# Antibody variants against a fungal Hsp70-like protein

The starting design was an antibody Fv seated on a largely helical, acidic surface of an Hsp70-like protein from leotiomyceta, possibly a single domain of it. Nothing here was measured: every structure and every effect on binding is a prediction.

Target: MKAGDAQLECVFEVDVNGILRVTATERSSGRSANITISNAVGKLSTSEIEAMVEDAAKFKTKDEAFTKKFEAKQQLESYIGRVEELINDPGLSMRMKKGNKNKIEEALSDAMSQLEIEESSPEDLKKKELALKRAMTKAMATR

Starting design: VH: QITLKESGPTLVKPTQTLTLTCTFSGFSLADKRIVVSWIRQPPGKALEWLALIFRNDRKHNNPSLKSRLTVTKDTSKNQVVLTMTNMDPVDTATYYCARILGGKALAYWGQGTLVTVSS VL: DIQMTQSPSSLSTSVGDRVTITCRASQGIDDGLAWYQQKPGKAPKLLIYEASSLYSGVASRFSGSGSGTDFTFTISSLQPEDVATYFCQQGYDWPLTFGQGTKLEIK

This is the structural model for those sequences.
């Protein structure tokens, strides 16, 4: 899938294979929205790009319900990781009220347990991501 | 395979302290994701939630039993321990441990252990 | 504490019939409700979480619906192995609380 090629400037996110792409016009002196996907920091070989395109086509011919579920899982896992990094930061964690820290811990536990349920729908996973975001937003507002 | 198992005495005299241990296999309490709860069921009656301990050692006890319950964990042994003081015959029940999942639902229930409180 | 009231307390019906059990919370609990099956001498088995989400390995004939205070559990076509007691449980607020149960039998 070549989302954004018609515009040649775009910010694009991650597909189901973890292929992160900026639509990306190789641009002048630097990339405006550069996200590194694989082990090639800053540049990808032609064969790596073709492999990414082929992988994306394989997912498109597969069950679209599976693709949505996989994307929701990746988004939730990514956000959990970001929350854990933030709450483990001593400066930020010490400034949070204890009640807000407890709500974040409950939301983290709930989100992590949802990932263990094999039959989770994309909606189930998104619900946990949003709940965790709400807990973080509240904690950051009252720190 | 994930399993939970309760262990401890099956007969306790009134006023004694009950100590029950929940032992896990198939996952680790060292994993920050695991939260375990204690539940009991008197013969022929409804389930009653007792207590849990979160990964950051925060605890919730059923307020109706609050001063009688202590819950602790030992992550190196994959164990959660319930202590309940001043046992009375009305505390006769099957005691279960279970894992808390999404929406505070309870899964991976142990088989349960019947604790009888009598002279 | 949030009280959970289940009805009916018992139900006798035939294989293949549709079964409906209801649960009412004493206050709004959003979708924070779970349903369990318990057979004699066994631990409860989680069937439905968050009102309508089917748990892993649970047959599709089981379903749940509702939000707020009124919730429904349905077995679309009763099977012989579904003879059990069914409980609801709220997970909205501490302490967690359970319904009294509905004993399901086959006539």

Positions are numbered sequentially along each chain, not by an antibody scheme. Heavy CDR-H3 lay at the middle of the site, where R99 formed a salt bridge with target E116, L101 rested on target S113, and the backbones of G102 and G103 hydrogen-bonded to target S113 and D110, respectively. To one side, heavy R33 lay against target M112, heavy F54 against target E106, and heavy R58 reached target N102 and paired with E106.

The light chain covered the other side. Light Y49 and Y55 met target I117, while light Y49, S53 and S56 hydrogen-bonded to target Q114, D124 and E119, respectively. Light D31 and E50 faced a basic patch formed by target K127 and K128.

## 1. Light Y to L at position 49

Replacing this framework tyrosine with leucine sharply decreased predicted affinity relative to the starting design, which remained the parent. Light Y49 had hydrogen-bonded to target Q114 and leaned on I117, whereas the leucine design could not be placed with confidence. Leucine lacks both the hydroxyl and the flat ring, and either loss may have contributed.

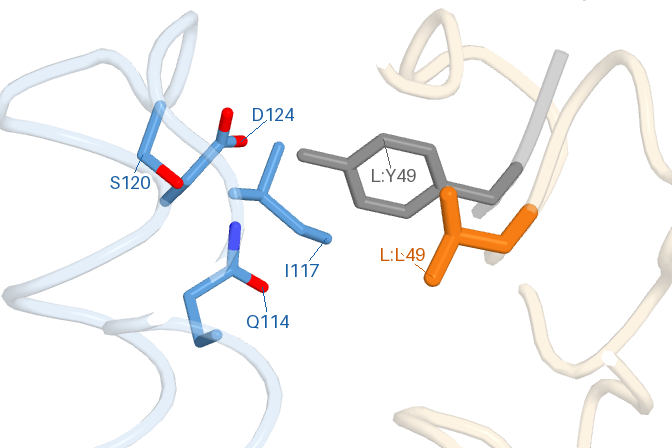
Light Y49L near target Q114 and I117, with the old side chain gray, the new one orange and target residues blue. Only one of the repeated predictions is pictured each time, with dashes for its possible hydrogen bonds; the text follows the consensus of the predictions, so the two can differ.

## 2. Heavy G to P at position 102

Proline in place of this CDR-H3 glycine was predicted to be strongly beneficial. The backbone hydrogen bond to target S113 gave way to packing against S113, Q114 and I117, although heavy R58 lost its salt bridge to target E106. The ring probably supplied useful nonpolar surface against the helix, and it may also have stiffened the loop. This design became the parent.

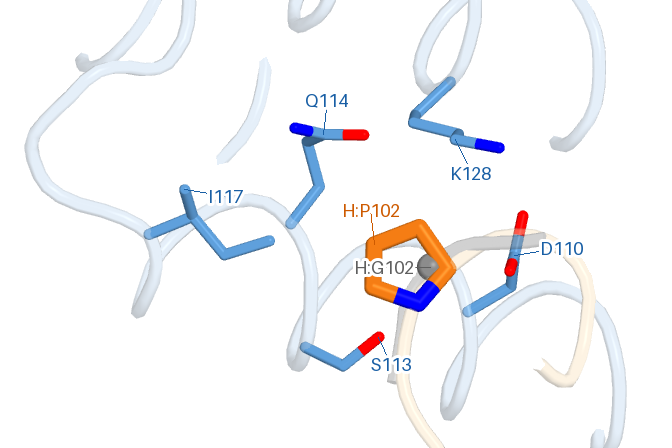
Heavy G102P with target D110, S113, Q114, I117 and K128.

## 3. Light W to Y at position 94

Exchanging tryptophan for tyrosine in CDR-L3 was predicted to be neutral. Light W94 had only grazed target E106. The tyrosine hydrogen-bonded to that glutamate, and heavy K104 gained a salt bridge to it as well. These added contacts brought no clear advantage in this background, and the parent was retained.

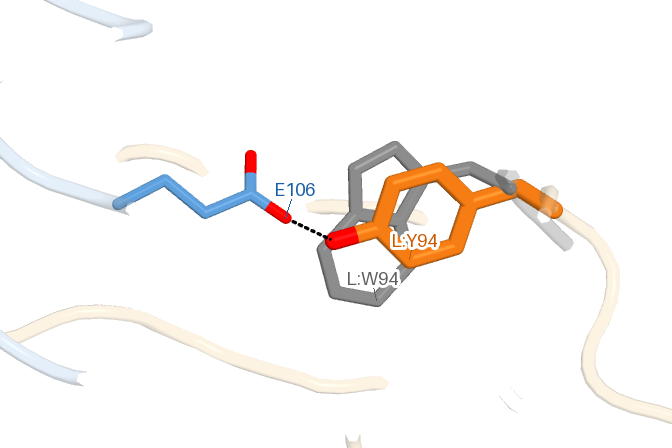
Light W94Y beside target E106.

## 4. Heavy H to Y at position 60

Predicted affinity was essentially unchanged when tyrosine replaced this CDR-H2 histidine. Both side chains hydrogen-bonded to target E106, so one polar aromatic residue apparently stood in for the other. The mutation was not carried forward.

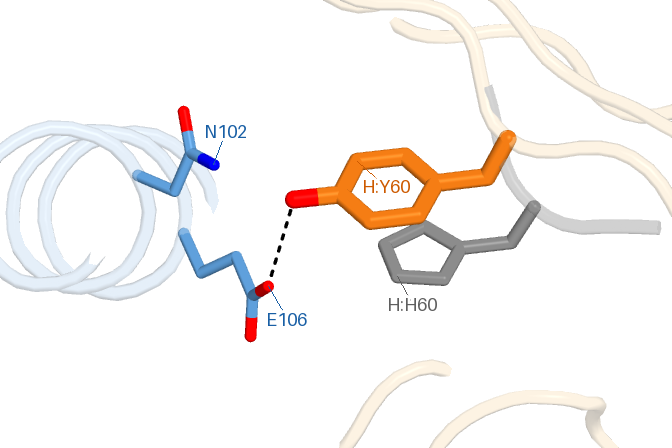
Heavy H60Y with target N102 and E106.

## 5. Light E to R at position 50

The change from glutamate to arginine in CDR-L2 was predicted to be strongly deleterious. Light E50 had sat close to the like charge of target D110, but it also formed salt bridges with target K127 and K128. No reliable binding arrangement emerged with arginine. Presumably, facing those lysines with a positive charge cost more than any attraction to D110 could repay. The parent kept E50.

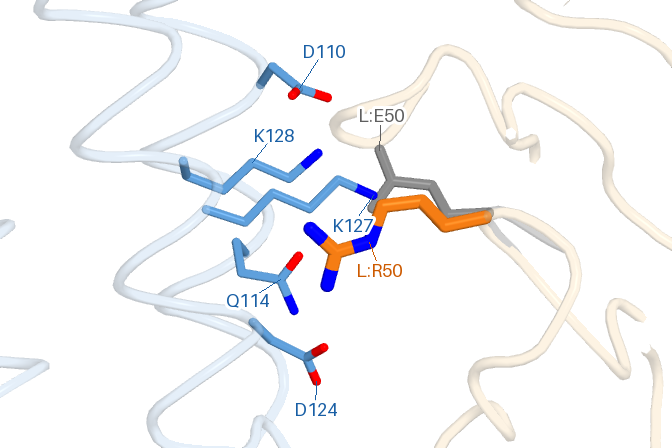
Light E50R laid onto the earlier design's pose, near target D110, K127 and K128.

## 6. Heavy R to E at position 99

Swapping this CDR-H3 arginine for glutamate caused a large decrease in predicted affinity. Heavy R99 had paired with target E116, and the variant's position on the target was uncertain. The likely explanation was the loss of that salt bridge, perhaps compounded by repulsion between the carboxylates. The design was set aside.

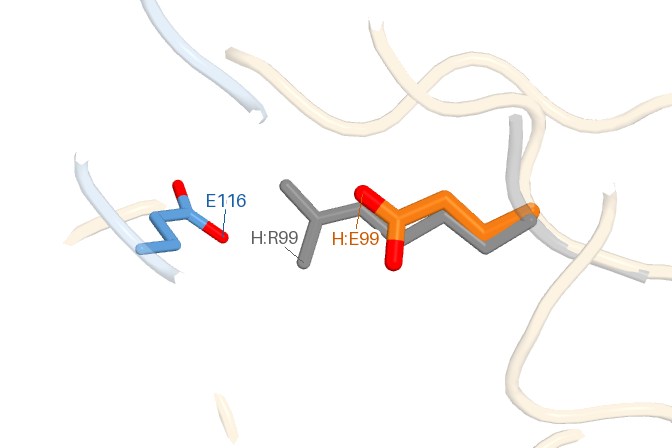
Heavy R99E superimposed on the earlier design's pose, beside target E116.

## 7. Heavy R to N at position 55

Asparagine in place of this CDR-H2 arginine was predicted to be neutral. Heavy R55 had only brushed target E105, and asparagine made no persistent contact, so there was probably little to lose. Nearby, heavy R58 regained its salt bridge and packing with target E106, while heavy N56 stopped resting on target E105. The parent stayed as it was.

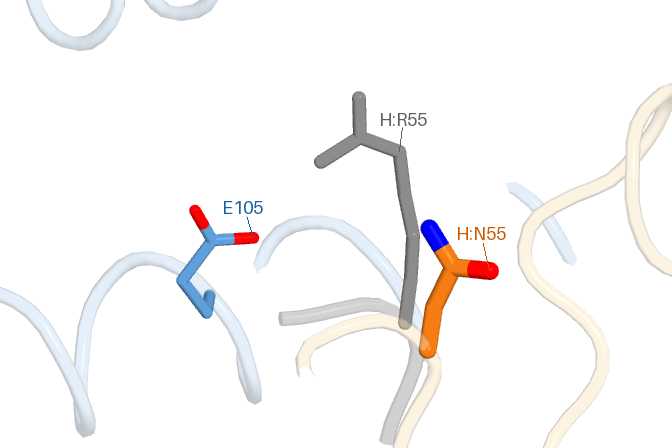
Heavy R55N beside target E105.

## 8. Heavy R to W at position 55

With tryptophan replacing the same arginine, predicted affinity increased. Where arginine had scarcely reached target E105, the indole lay against both E105 and S109. Heavy N56 traded its packing on target E105 for a hydrogen bond, and heavy R58 gained a salt bridge to target E105 and a hydrogen bond to the target N102 backbone.

A broad ring seemed to cover this part of the helix better than either arginine or asparagine, and the neighboring adjustments may have helped. This design, which also carried heavy P102, became the parent.

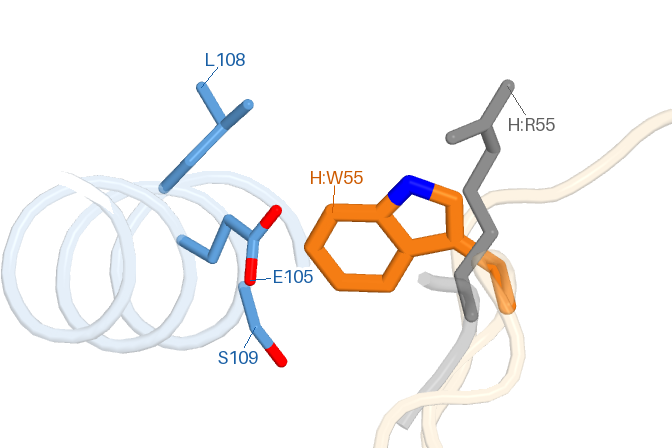
Heavy R55W with target E105, L108 and S109.

## 9. Heavy G to Y at position 103

Introducing tyrosine at this CDR-H3 glycine was predicted to be highly deleterious. The backbone of heavy G103 had hydrogen-bonded to target D110, and the variant could not be modelled convincingly on the target. Such a close approach may have left no room for a side chain, or required a backbone shape that favors glycine. The mutation was dropped.

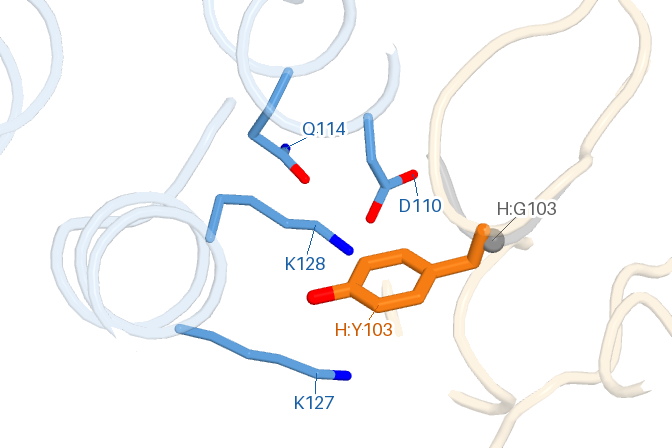
Heavy G103Y laid onto the earlier design's pose, with target D110, Q114, K127 and K128.

## 10. Heavy R to P at position 99

Predicted affinity decreased steeply when this arginine became proline. The salt bridge to target E116 disappeared, and proline offered no lasting contact in return. Proline may also have distorted the base of CDR-H3, but together with the glutamate result, this pointed to a need for the charge pair itself. The parent kept R99.

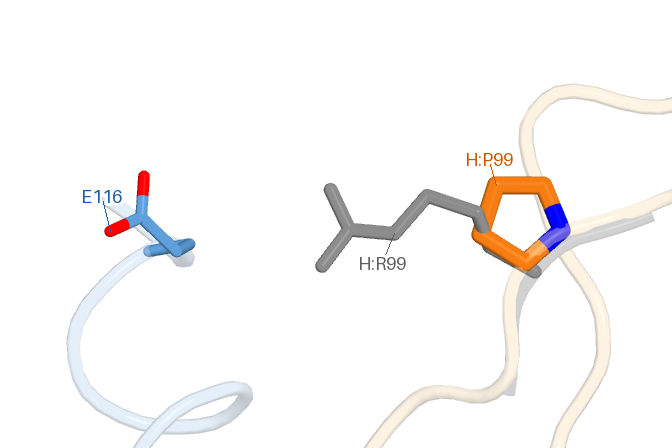
Heavy R99P beside target E116.

## 11. Heavy G to E at position 103

Glutamate in place of glycine was predicted to be severely deleterious. The parent's backbone hydrogen-bonded to target D110 here, whereas this design had no dependable placement. Repulsion from D110 was plausible, but uncharged tyrosine had also fared badly, making crowding or backbone geometry the simpler shared explanation. Glycine stayed.

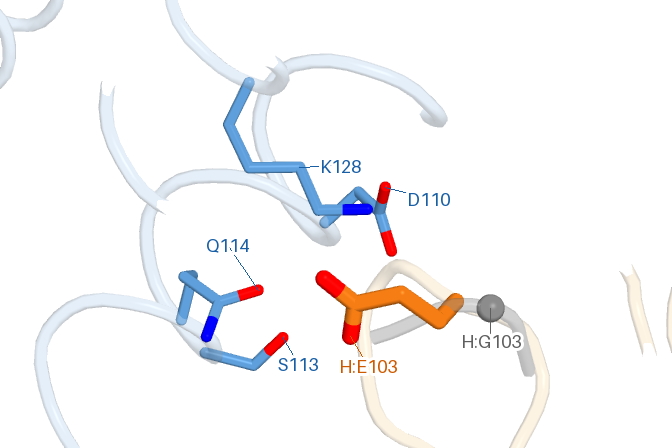
Heavy G103E superimposed on the earlier design's pose, with target D110, S113, Q114 and K128.

## 12. Light Y to F at position 49

Changing the framework tyrosine to phenylalanine decreased predicted affinity. The ring still met target I117, but the hydrogen bond to target Q114 was gone, and light Y55 lost its own contact with I117. The hydroxyl therefore appeared to matter. The penalty was milder than that of leucine in the starting design, suggesting that the ring contributed too. The parent was retained.

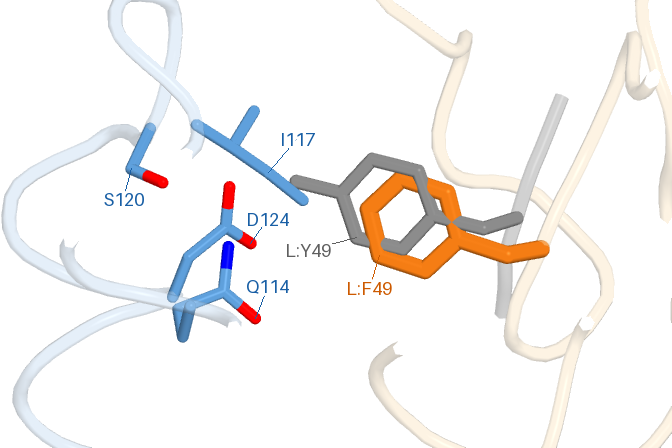
Light Y49F with target Q114, I117, S120 and D124.

## 13. Light S to N at position 56

The mutation of serine to asparagine in CDR-L2 left predicted affinity about the same. Serine had hydrogen-bonded to target E119, while asparagine bonded to the backbone of target E118 and E119 and touched I117. This target loop seemed to accommodate either small polar residue, and the mutation was not adopted.

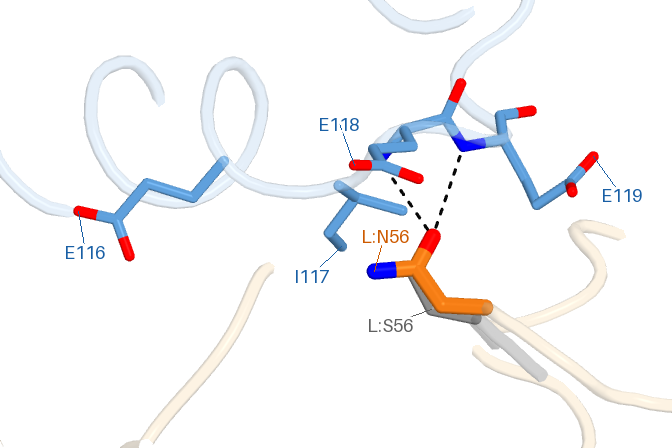
Light S56N with target E116, I117, E118 and E119.

## 14. Heavy F to P at position 54

Substituting proline for this CDR-H2 phenylalanine was predicted to be deleterious. The aromatic ring had rested on target E106, whereas proline had no consistent partner. Heavy R33 also lost its packing against target E84, and heavy R58 its hydrogen bond to the target N102 backbone, suggesting that the disturbance spread to neighboring residues. The parent kept F54.

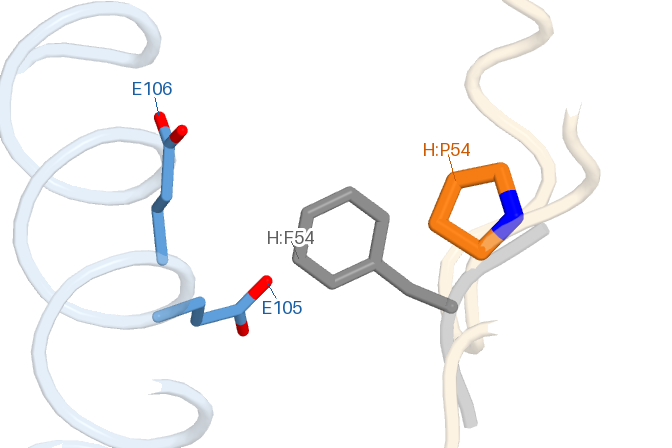
Heavy F54P with target E105 and E106.

## 15. Light W to Y at position 94

Tyrosine replaced this tryptophan again, now in the parent carrying heavy W55, and predicted affinity increased. As before, a glancing contact with target E106 became a hydrogen bond. This time the heavy chain also gained packing, with F54 against target E105, W55 against target M112 and P102 against target K128.

The local bond alone did not explain the gain, since design 3 had it too. The parents differed only at heavy position 55, so the tyrosine may have helped an interface containing W55 to settle more closely. This design became the parent.

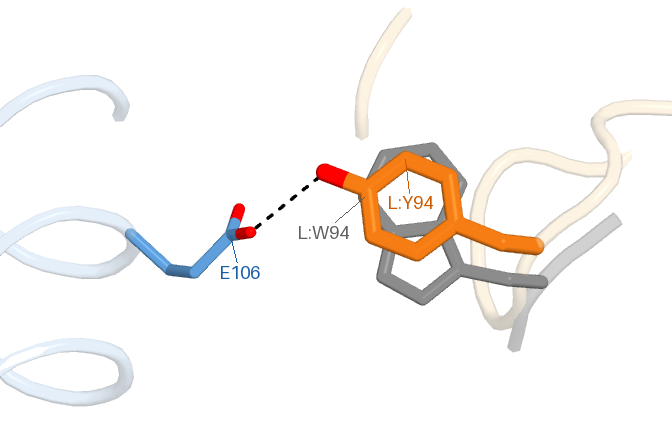
Light W94Y next to target E106.

## 16. Heavy P to G at position 102

Returning this proline to glycine greatly decreased predicted affinity. Proline had nestled against target S113, Q114, I117 and K128, while glycine only skimmed D110, S113 and K128. Heavy G103 lost its hydrogen bond to target D110, and heavy F54 and W55 lost their contacts with target E105 and M112, respectively. Proline thus appeared to support the wider interface as well as its own contacts, and it was kept.

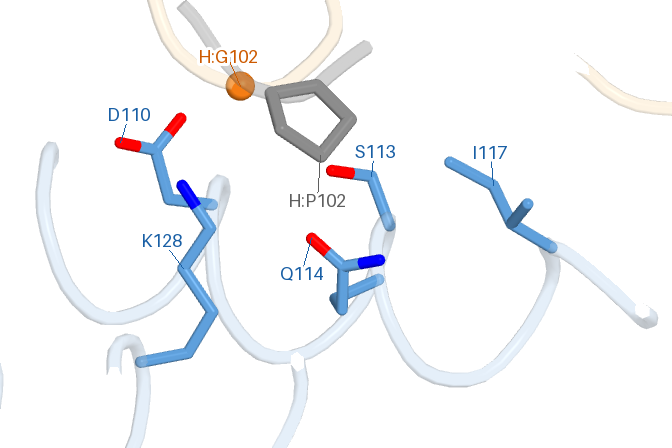
Heavy P102G with target D110, S113, Q114, I117 and K128.

## The final design

Design 15 was the best overall, combining heavy G to P at position 102, heavy R to W at position 55 and light W to Y at position 94. Its predicted affinity was far higher than that of the starting design, and its interface was modelled with confidence.

Final sequence: VH: QITLKESGPTLVKPTQTLTLTCTFSGFSLADKRIVVSWIRQPPGKALEWLALIFWNDRKHNNPSLKSRLTVTKDTSKNQVVLTMTNMDPVDTATYYCARILPGKALAYWGQGTLVTVSS VL: DIQMTQSPSSLSTSVGDRVTITCRASQGIDDGLAWYQQKPGKAPKLLIYEASSLYSGVASRFSGSGSGTDFTFTISSLQPEDVATYFCQQGYDYPLTFGQGTKLEIK

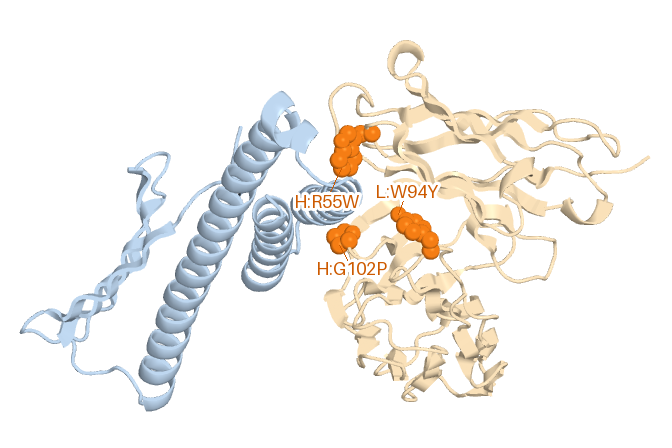
The whole final complex, with the target pale blue, the binder pale orange and side chains that differ from the start as orange spheres.

## What this target wants from a binder

At the center, the predictions favored a compact CDR-H3, with proline at heavy 102 against target S113, Q114 and I117, and glycine at heavy 103 beside target D110. On the flanks they favored aromatic rings: heavy F54 and W55 along the target helix from E105 to M112, and light Y49, with its ring on target I117 and its hydroxyl at Q114. Tyrosine at light 94, bonded to target E106, helped only once heavy W55 was present.

The preferred charges matched their local partners, with positive heavy R99 at target E116 and negative light E50 at the target K127 and K128 patch, despite the acidity of the site overall. Heavy 60 and light 56 each tolerated another hydrogen-bonding residue without clear gain.

The predictions argued against reversing either of those charges, putting a bulky or acidic side chain at heavy 103, placing proline at heavy 54 or 99, leaving glycine at heavy 102, or stripping light Y49 of its hydroxyl or ring.